# Designing a nanobody against a YgjP-like metallopeptidase

The target is a YgjP-like metallopeptidase domain-containing protein from Actinomycetes.

Target sequence: MPALISKWEQKLDLKVPRWSIRRMKTKWGSCNRETRHIWINVELAKKHPDCLEYILVHEMTHYLERNHGERFTTLMDGFMPDWRSRRDQLNDAPLAEEDWEQRRA

Starting nanobody, numbered sequentially along the chain: EVQLVESGGGLVQAGGSLRLSCAASGSTVSNQFVGWYRQAPGKQRVVVASITRGGFTEYSNSVKGRFTISRDNAKNTVYLQMNSLKPEDTAVYYCWLFIRGEGIYWGQGTQVTVSS

Every structure and binding outcome here comes from computation, not experiment.

## The CDR2 loop

Will the target be bound less tightly after the nanobody mutation F56→R?

Prediction: Yes, far less tightly, so the starting design remains the incumbent. F56 rests against target K11, and with arginine there is no credible pose. Replacing a ring with a positive charge beside a lysine is plausibly unfavorable.

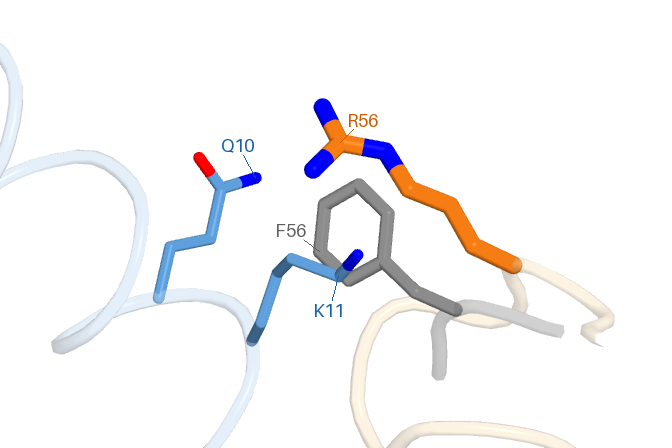
F56→R near target Q10 and K11, with the old side chain gray, the new one orange and target residues blue. Throughout, dashed lines are the polar contacts of just the one model drawn; some don't hold up in repeat predictions, and the text doesn't count them.

What consequence does G54→D + R100→L have for binding?

Prediction: Binding becomes much weaker. In the incumbent, G54 hydrogen-bonds to target K11, backbone to backbone, while R100 in CDR3 touches target L64. The mutant has no reliable placement, and either mutation could be responsible.

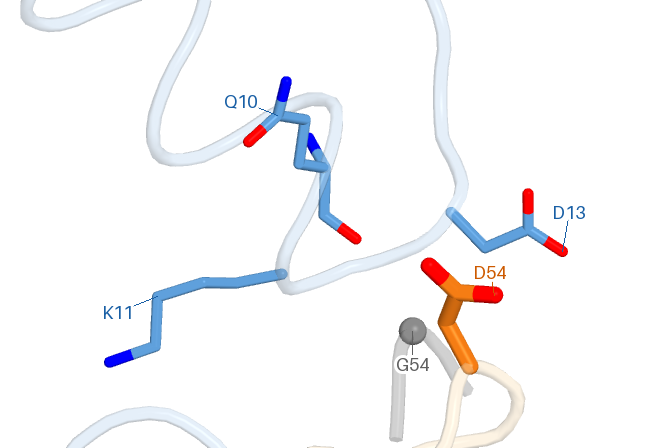
G54→D near target Q10, K11 and D13.

Up, down or flat: how does T52→S affect binding?

Prediction: Down. Serine keeps threonine's hydrogen bond to the backbone of target K11, but G54 loses its own, and nanobody W96 leaves target G78. Threonine's methyl group may help seat the loop.

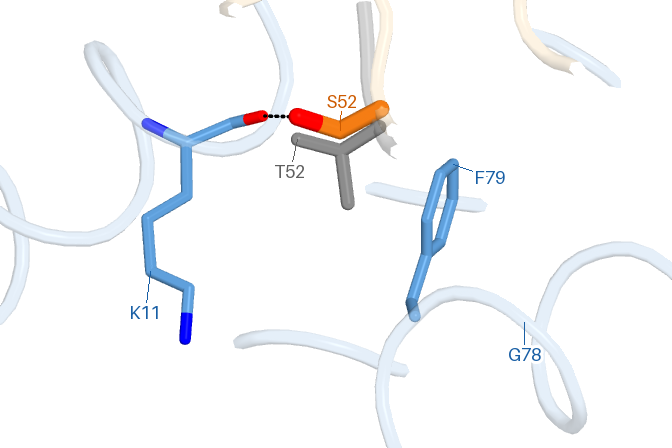
T52→S with target K11, G78 and F79.

What is the expected outcome of T52→D?

Prediction: Probably much diminished binding. No dependable pose emerges. Threonine's hydroxyl can donate a hydrogen bond to the target's K11 backbone, whereas charged aspartate cannot and is likely costly to bury.

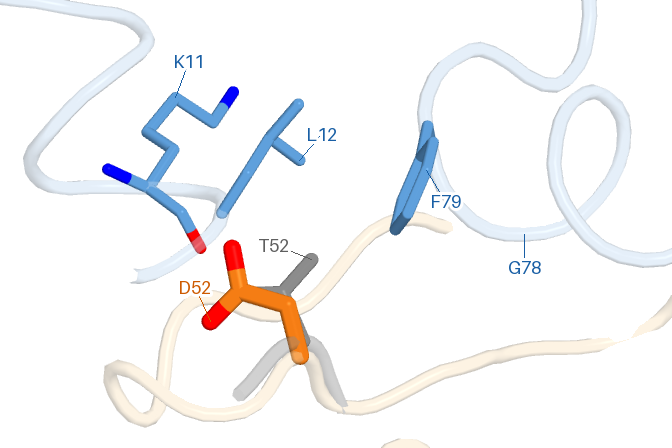
T52→D laid onto the incumbent's pose, near target K11, L12, G78 and F79.

## Around the target's L64, L75 and F79

Is the F33→N design worse at binding than the incumbent?

Prediction: No, it's better, and becomes the incumbent. In CDR1, F33 touches target L75, G78 and F79, while asparagine touches only F79. However, T52 now reaches target F79 too, and nanobody R53 packs against its salt-bridge partner, target D13. A smaller residue may let CDR2 settle closer.

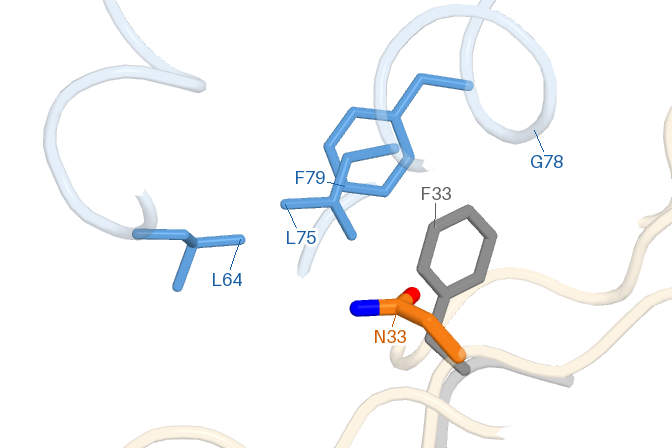
F33→N with target L64, L75, G78 and F79.

Does the nanobody attach better after T52→Y + F56→W?

Prediction: No, far less well. T52 sits against target K11 and F79, with F56 also on K11. Enlarging both leaves no convincing pose, perhaps through crowding, though their effects cannot be separated.

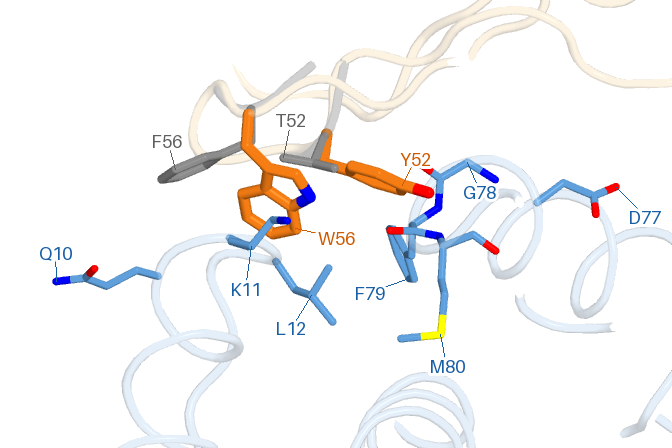
T52→Y + F56→W laid onto the incumbent's pose, near target K11, L12, G78 and F79.

Will the target be bound less tightly after F98→Y?

Prediction: No, more tightly, and this design takes over as incumbent. The CDR3 ring keeps its packing on target L64, E65 and L75, and tyrosine adds hydrogen bonds to E65 and the L64 backbone. The hydroxyl appears to find polar partners at the edge of a greasy patch. Meanwhile, N33 gains target L75 and T52 lets go of target F79.

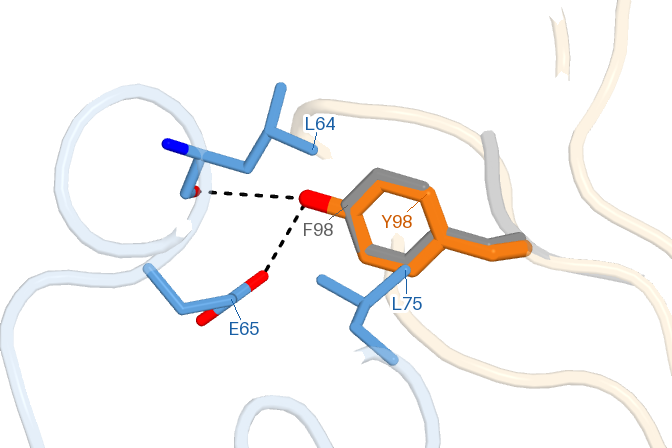
F98→Y with target L64, E65 and L75.

What does Y98→F + G103→W do to binding?

Prediction: Binding becomes much weaker, with no trustworthy pose. The reversion removes the hydroxyl that bonds to target L64 and E65, and tryptophan adds bulk where glycine only grazes target R71. Since earlier designs dock with F98, the tryptophan probably contributes.

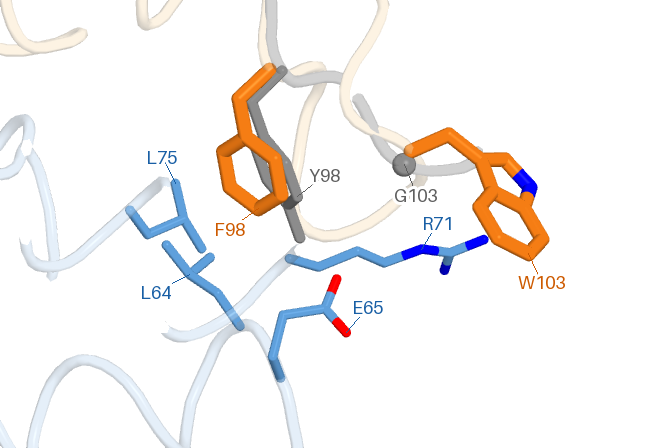
Y98→F + G103→W laid onto the incumbent's pose, near target L64, E65, R71 and L75.

## CDR2 and CDR3 across the target's helices

Does F56→M send binding up, down or nowhere?

Prediction: Sharply down. The incumbent's F56 lies against target Q10 and K11, and methionine yields no credible pose. Hydrophobicity alone seems insufficient, suggesting that the flat, rigid ring matters.

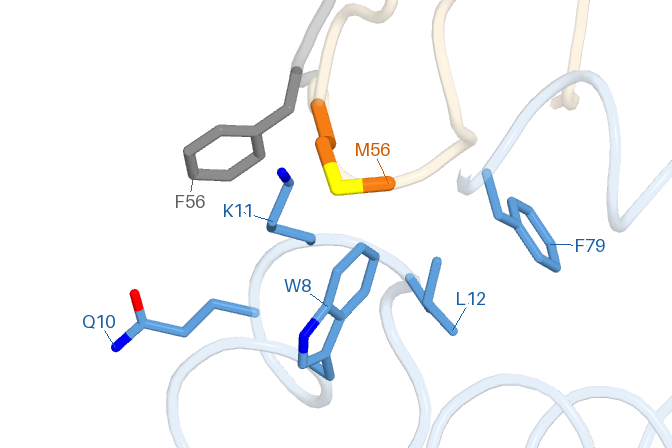
F56→M laid onto the incumbent's pose, near target W8, Q10 and K11.

What should we expect from S50→R + F56→V?

Prediction: Probably much poorer binding. S50, in CDR2, nestles against target G78 and hydrogen-bonds to its backbone, leaving little apparent room for arginine. Valine also removes the ring from target Q10 and K11. Either could explain the lack of a reliable pose.

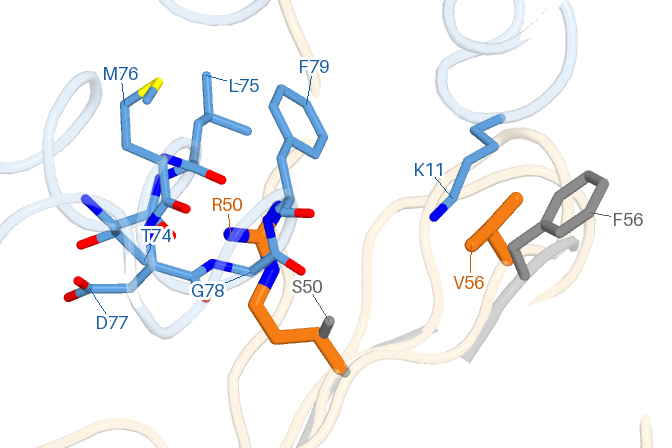
S50→R + F56→V laid onto the incumbent's pose, near target K11, D77, G78 and F79.

Is the R100→I design worse than the incumbent?

Prediction: Yes, far worse. Isoleucine keeps the contact with target L64 and removes a positive charge near target R36, but loses arginine's hydrogen bond to the target's Y63 backbone. The nanobody framework also changes its grip: R45 gains target E70 and T74, while Y37 loses T74 and D77. Arginine's reach may be worth more than the repulsion costs.

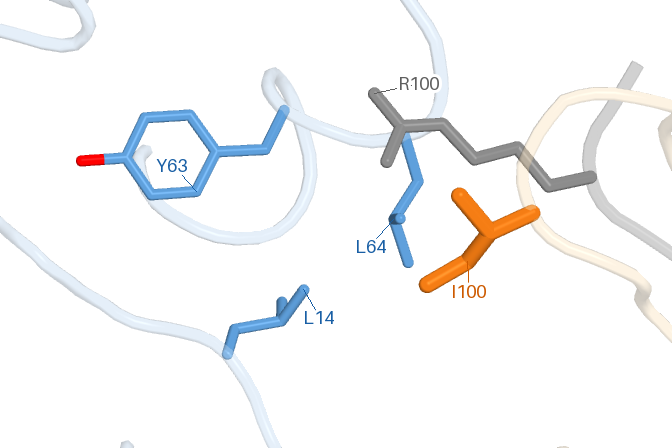
R100→I with target L14, Y63 and L64.

Does the nanobody hold on better after F56→Q + R100→P?

Prediction: No, much less well, and without a dependable pose. Glutamine removes the ring from target Q10 and K11, while proline cannot supply arginine's bond to target Y63 and may distort CDR3. Both positions have already proved sensitive individually.

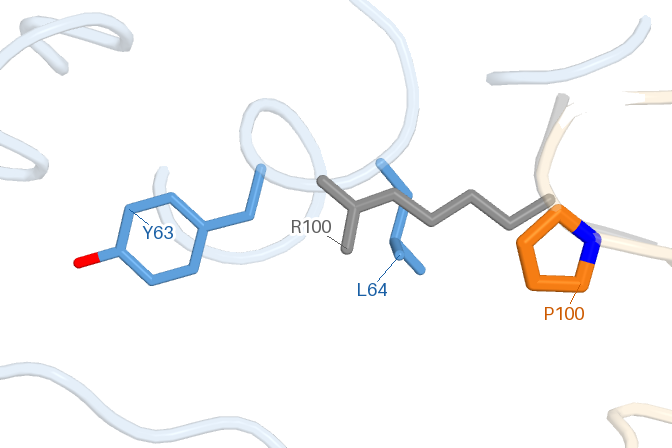
R100→P laid onto the incumbent's pose, near target Y63 and L64.

Will the target be bound less tightly after S50→I?

Prediction: Yes, far less tightly. Isoleucine touches target G78 and F79 but gives up serine's hydrogen bond to the G78 backbone. W96 also loses that glycine, and N33 loses target L75. The larger side chain may prop the surfaces apart.

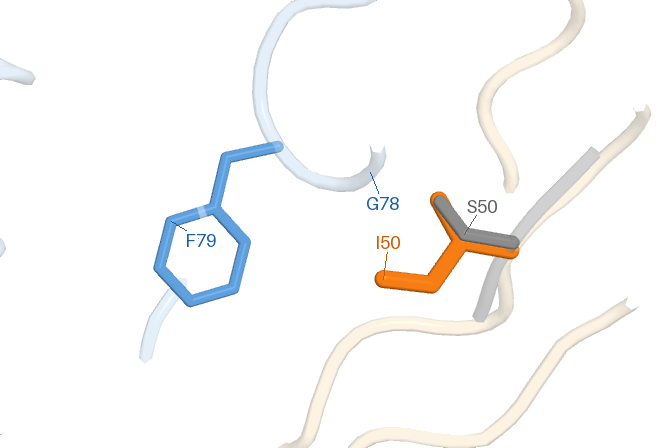
S50→I with target G78 and F79.

## The three loops together

What consequence does N33→Y + E102→W have for binding?

Prediction: Binding becomes weaker. Tyrosine keeps target L75 and F79, adds L12 and L64, and hydrogen-bonds to the L12 backbone. Yet E102's backbone bond to target R71 disappears, W102 finds no lasting partner, and W96 leaves target G78. Neither mutation can be blamed alone, but extra contacts evidently need not improve a design.

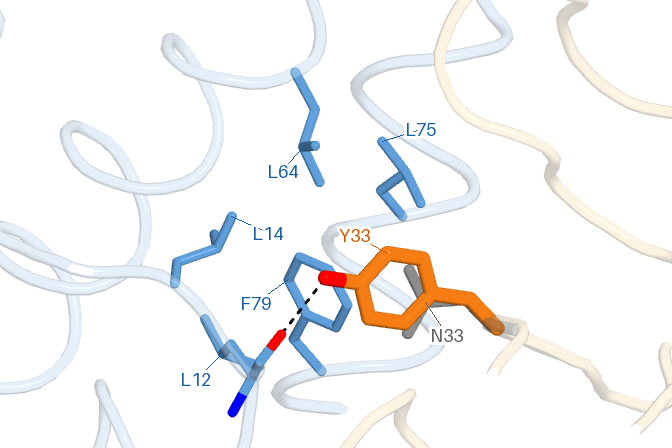
N33→Y with target L12, L64, L75 and F79.

Up, down or flat: how does S50→R + G54→A affect binding?

Prediction: Far down, with no convincing pose. Both original residues are small and hydrogen-bond to the target's backbone, S50 at G78 and G54 at K11. Arginine is the likelier culprit given the isoleucine result, although alanine could also strain the loop.

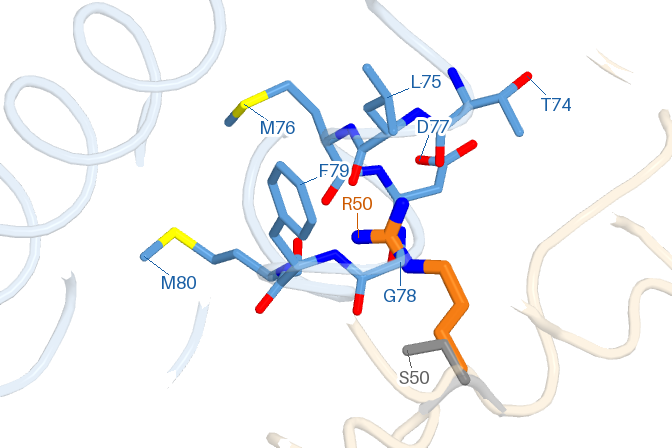
S50→R laid onto the incumbent's pose, near target D77, G78 and F79.

What is the expected outcome of F56→I + I104→L?

Prediction: Probably much diminished binding. I56 keeps target K11 but loses Q10. In CDR3, leucine touches target R71 and T74 just as isoleucine does, though E102's bond to R71 goes. Earlier results at position 56 cast suspicion on the missing ring.

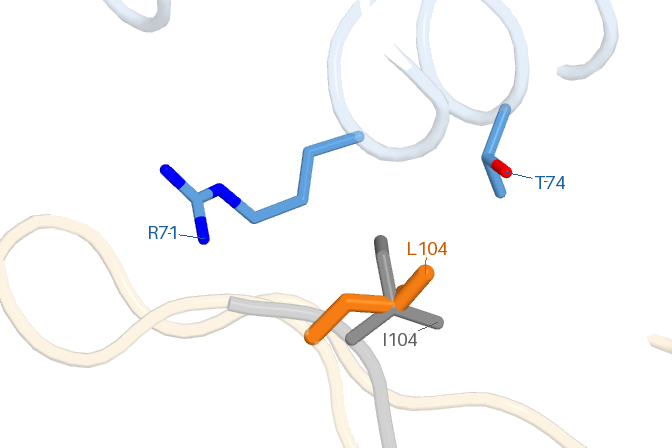
I104→L with target R71 and T74.

Is the N33→M design worse at binding than the incumbent?

Prediction: Yes, worse. Methionine keeps target L75 and F79 and adds G78, reproducing the starting phenylalanine's contacts. R53 shifts to target L12 and loses its salt bridge with target D13. Again, bulk at position 33 seems to disturb neighboring CDR2.

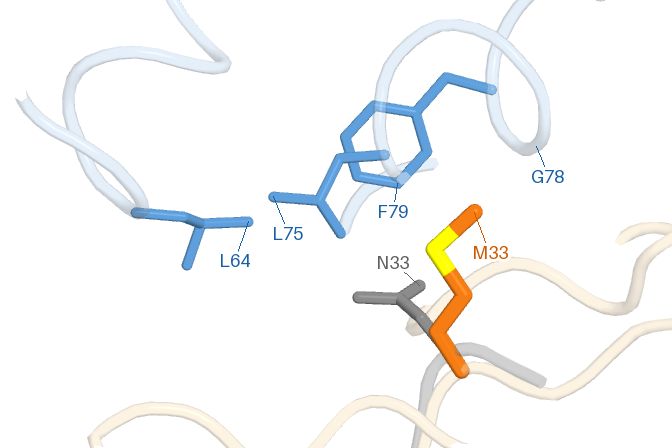
N33→M with target L64, L75, G78 and F79.

Does the nanobody attach better after E58→P + I104→L?

Prediction: Yes, it attaches better and becomes the incumbent. In CDR2, proline gives up glutamate's salt bridge with target K11 but stays on P81. T52 gains target L12 and F79, and F56 reaches target W8. L104 adds target E70 to R71 and T74, while E102's bond to R71 is lost. Closer packing may outweigh the polar losses, though neither mutation can claim the credit alone.

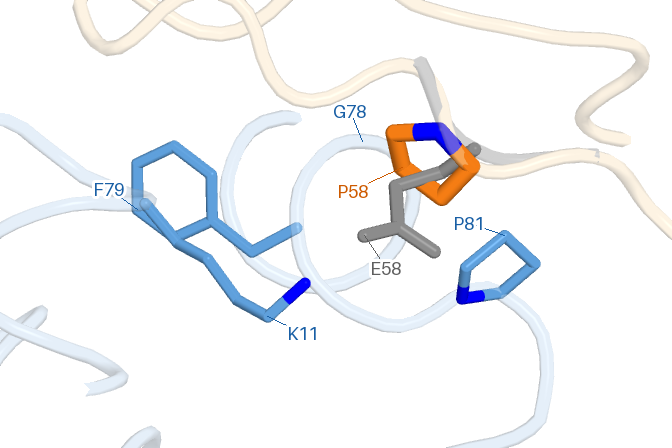
E58→P with target K11, G78, F79 and P81.

Will the target be bound less tightly after G54→Y?

Prediction: Yes, less tightly. Tyrosine touches target D13, but glycine's backbone bond to target K11 is gone. T52 also loses target L12, and framework W106 loses target T74. Glycine probably permits a loop shape that other residues adopt less easily.

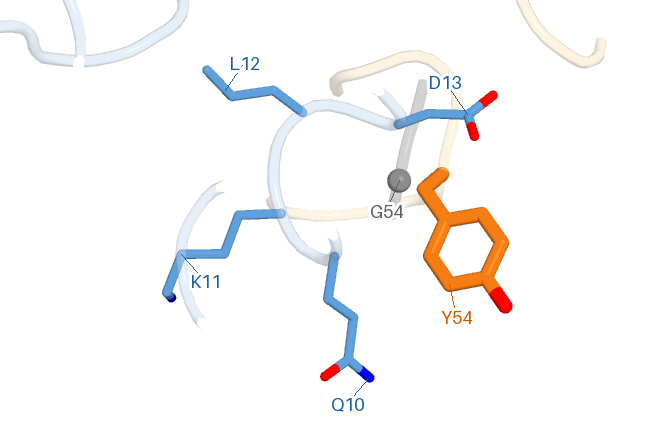
G54→Y with target Q10, K11, L12 and D13.

## What this target wants from a binder

The best design carries F33→N + E58→P + F98→Y + I104→L. Its interface is modelled with confidence, and its predicted binding is far better than the starting nanobody's.

Final sequence: EVQLVESGGGLVQAGGSLRLSCAASGSTVSNQNVGWYRQAPGKQRVVVASITRGGFTPYSNSVKGRFTISRDNAKNTVYLQMNSLKPEDTAVYYCWLYIRGEGLYWGQGTQVTVSS

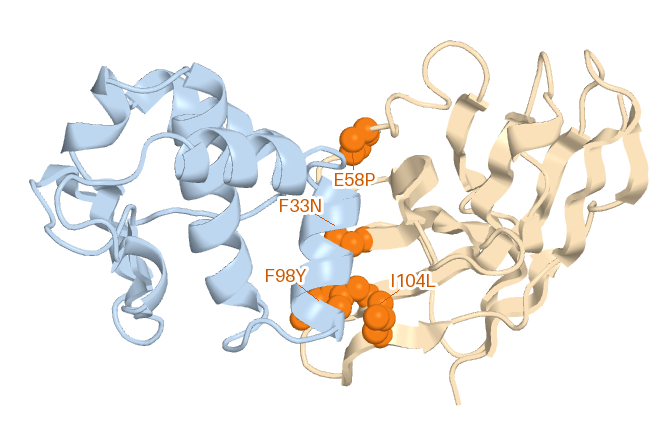
The final complex, with the target pale blue, the nanobody pale orange and side chains that differ from the start as orange spheres.

Around target K11, the predictions favor a precisely fitted CDR2: threonine at 52 and glycine at 54 for backbone hydrogen bonds, and phenylalanine at 56 for packing. Every design that replaces one of these fares worse. R53 adds a salt bridge to target D13.

Facing target G78 and F79, they favor small polar side chains, namely serine at 50 and asparagine at 33. Nanobody Y37, V47, W96 and W106 cover the nearby surface from target T74 to P81, though their alternatives are untested.

Near target L64, they favor tyrosine at 98, which both packs and hydrogen-bonds, and arginine at 100 despite the nearby target R36. Proline at 58 and leucine at 104 are supported as a pair.

The predictions argue against adding bulk at 33 or 50, putting charge at 52, removing the ring at 56, or trading backbone hydrogen bonds for extra hydrophobic contact.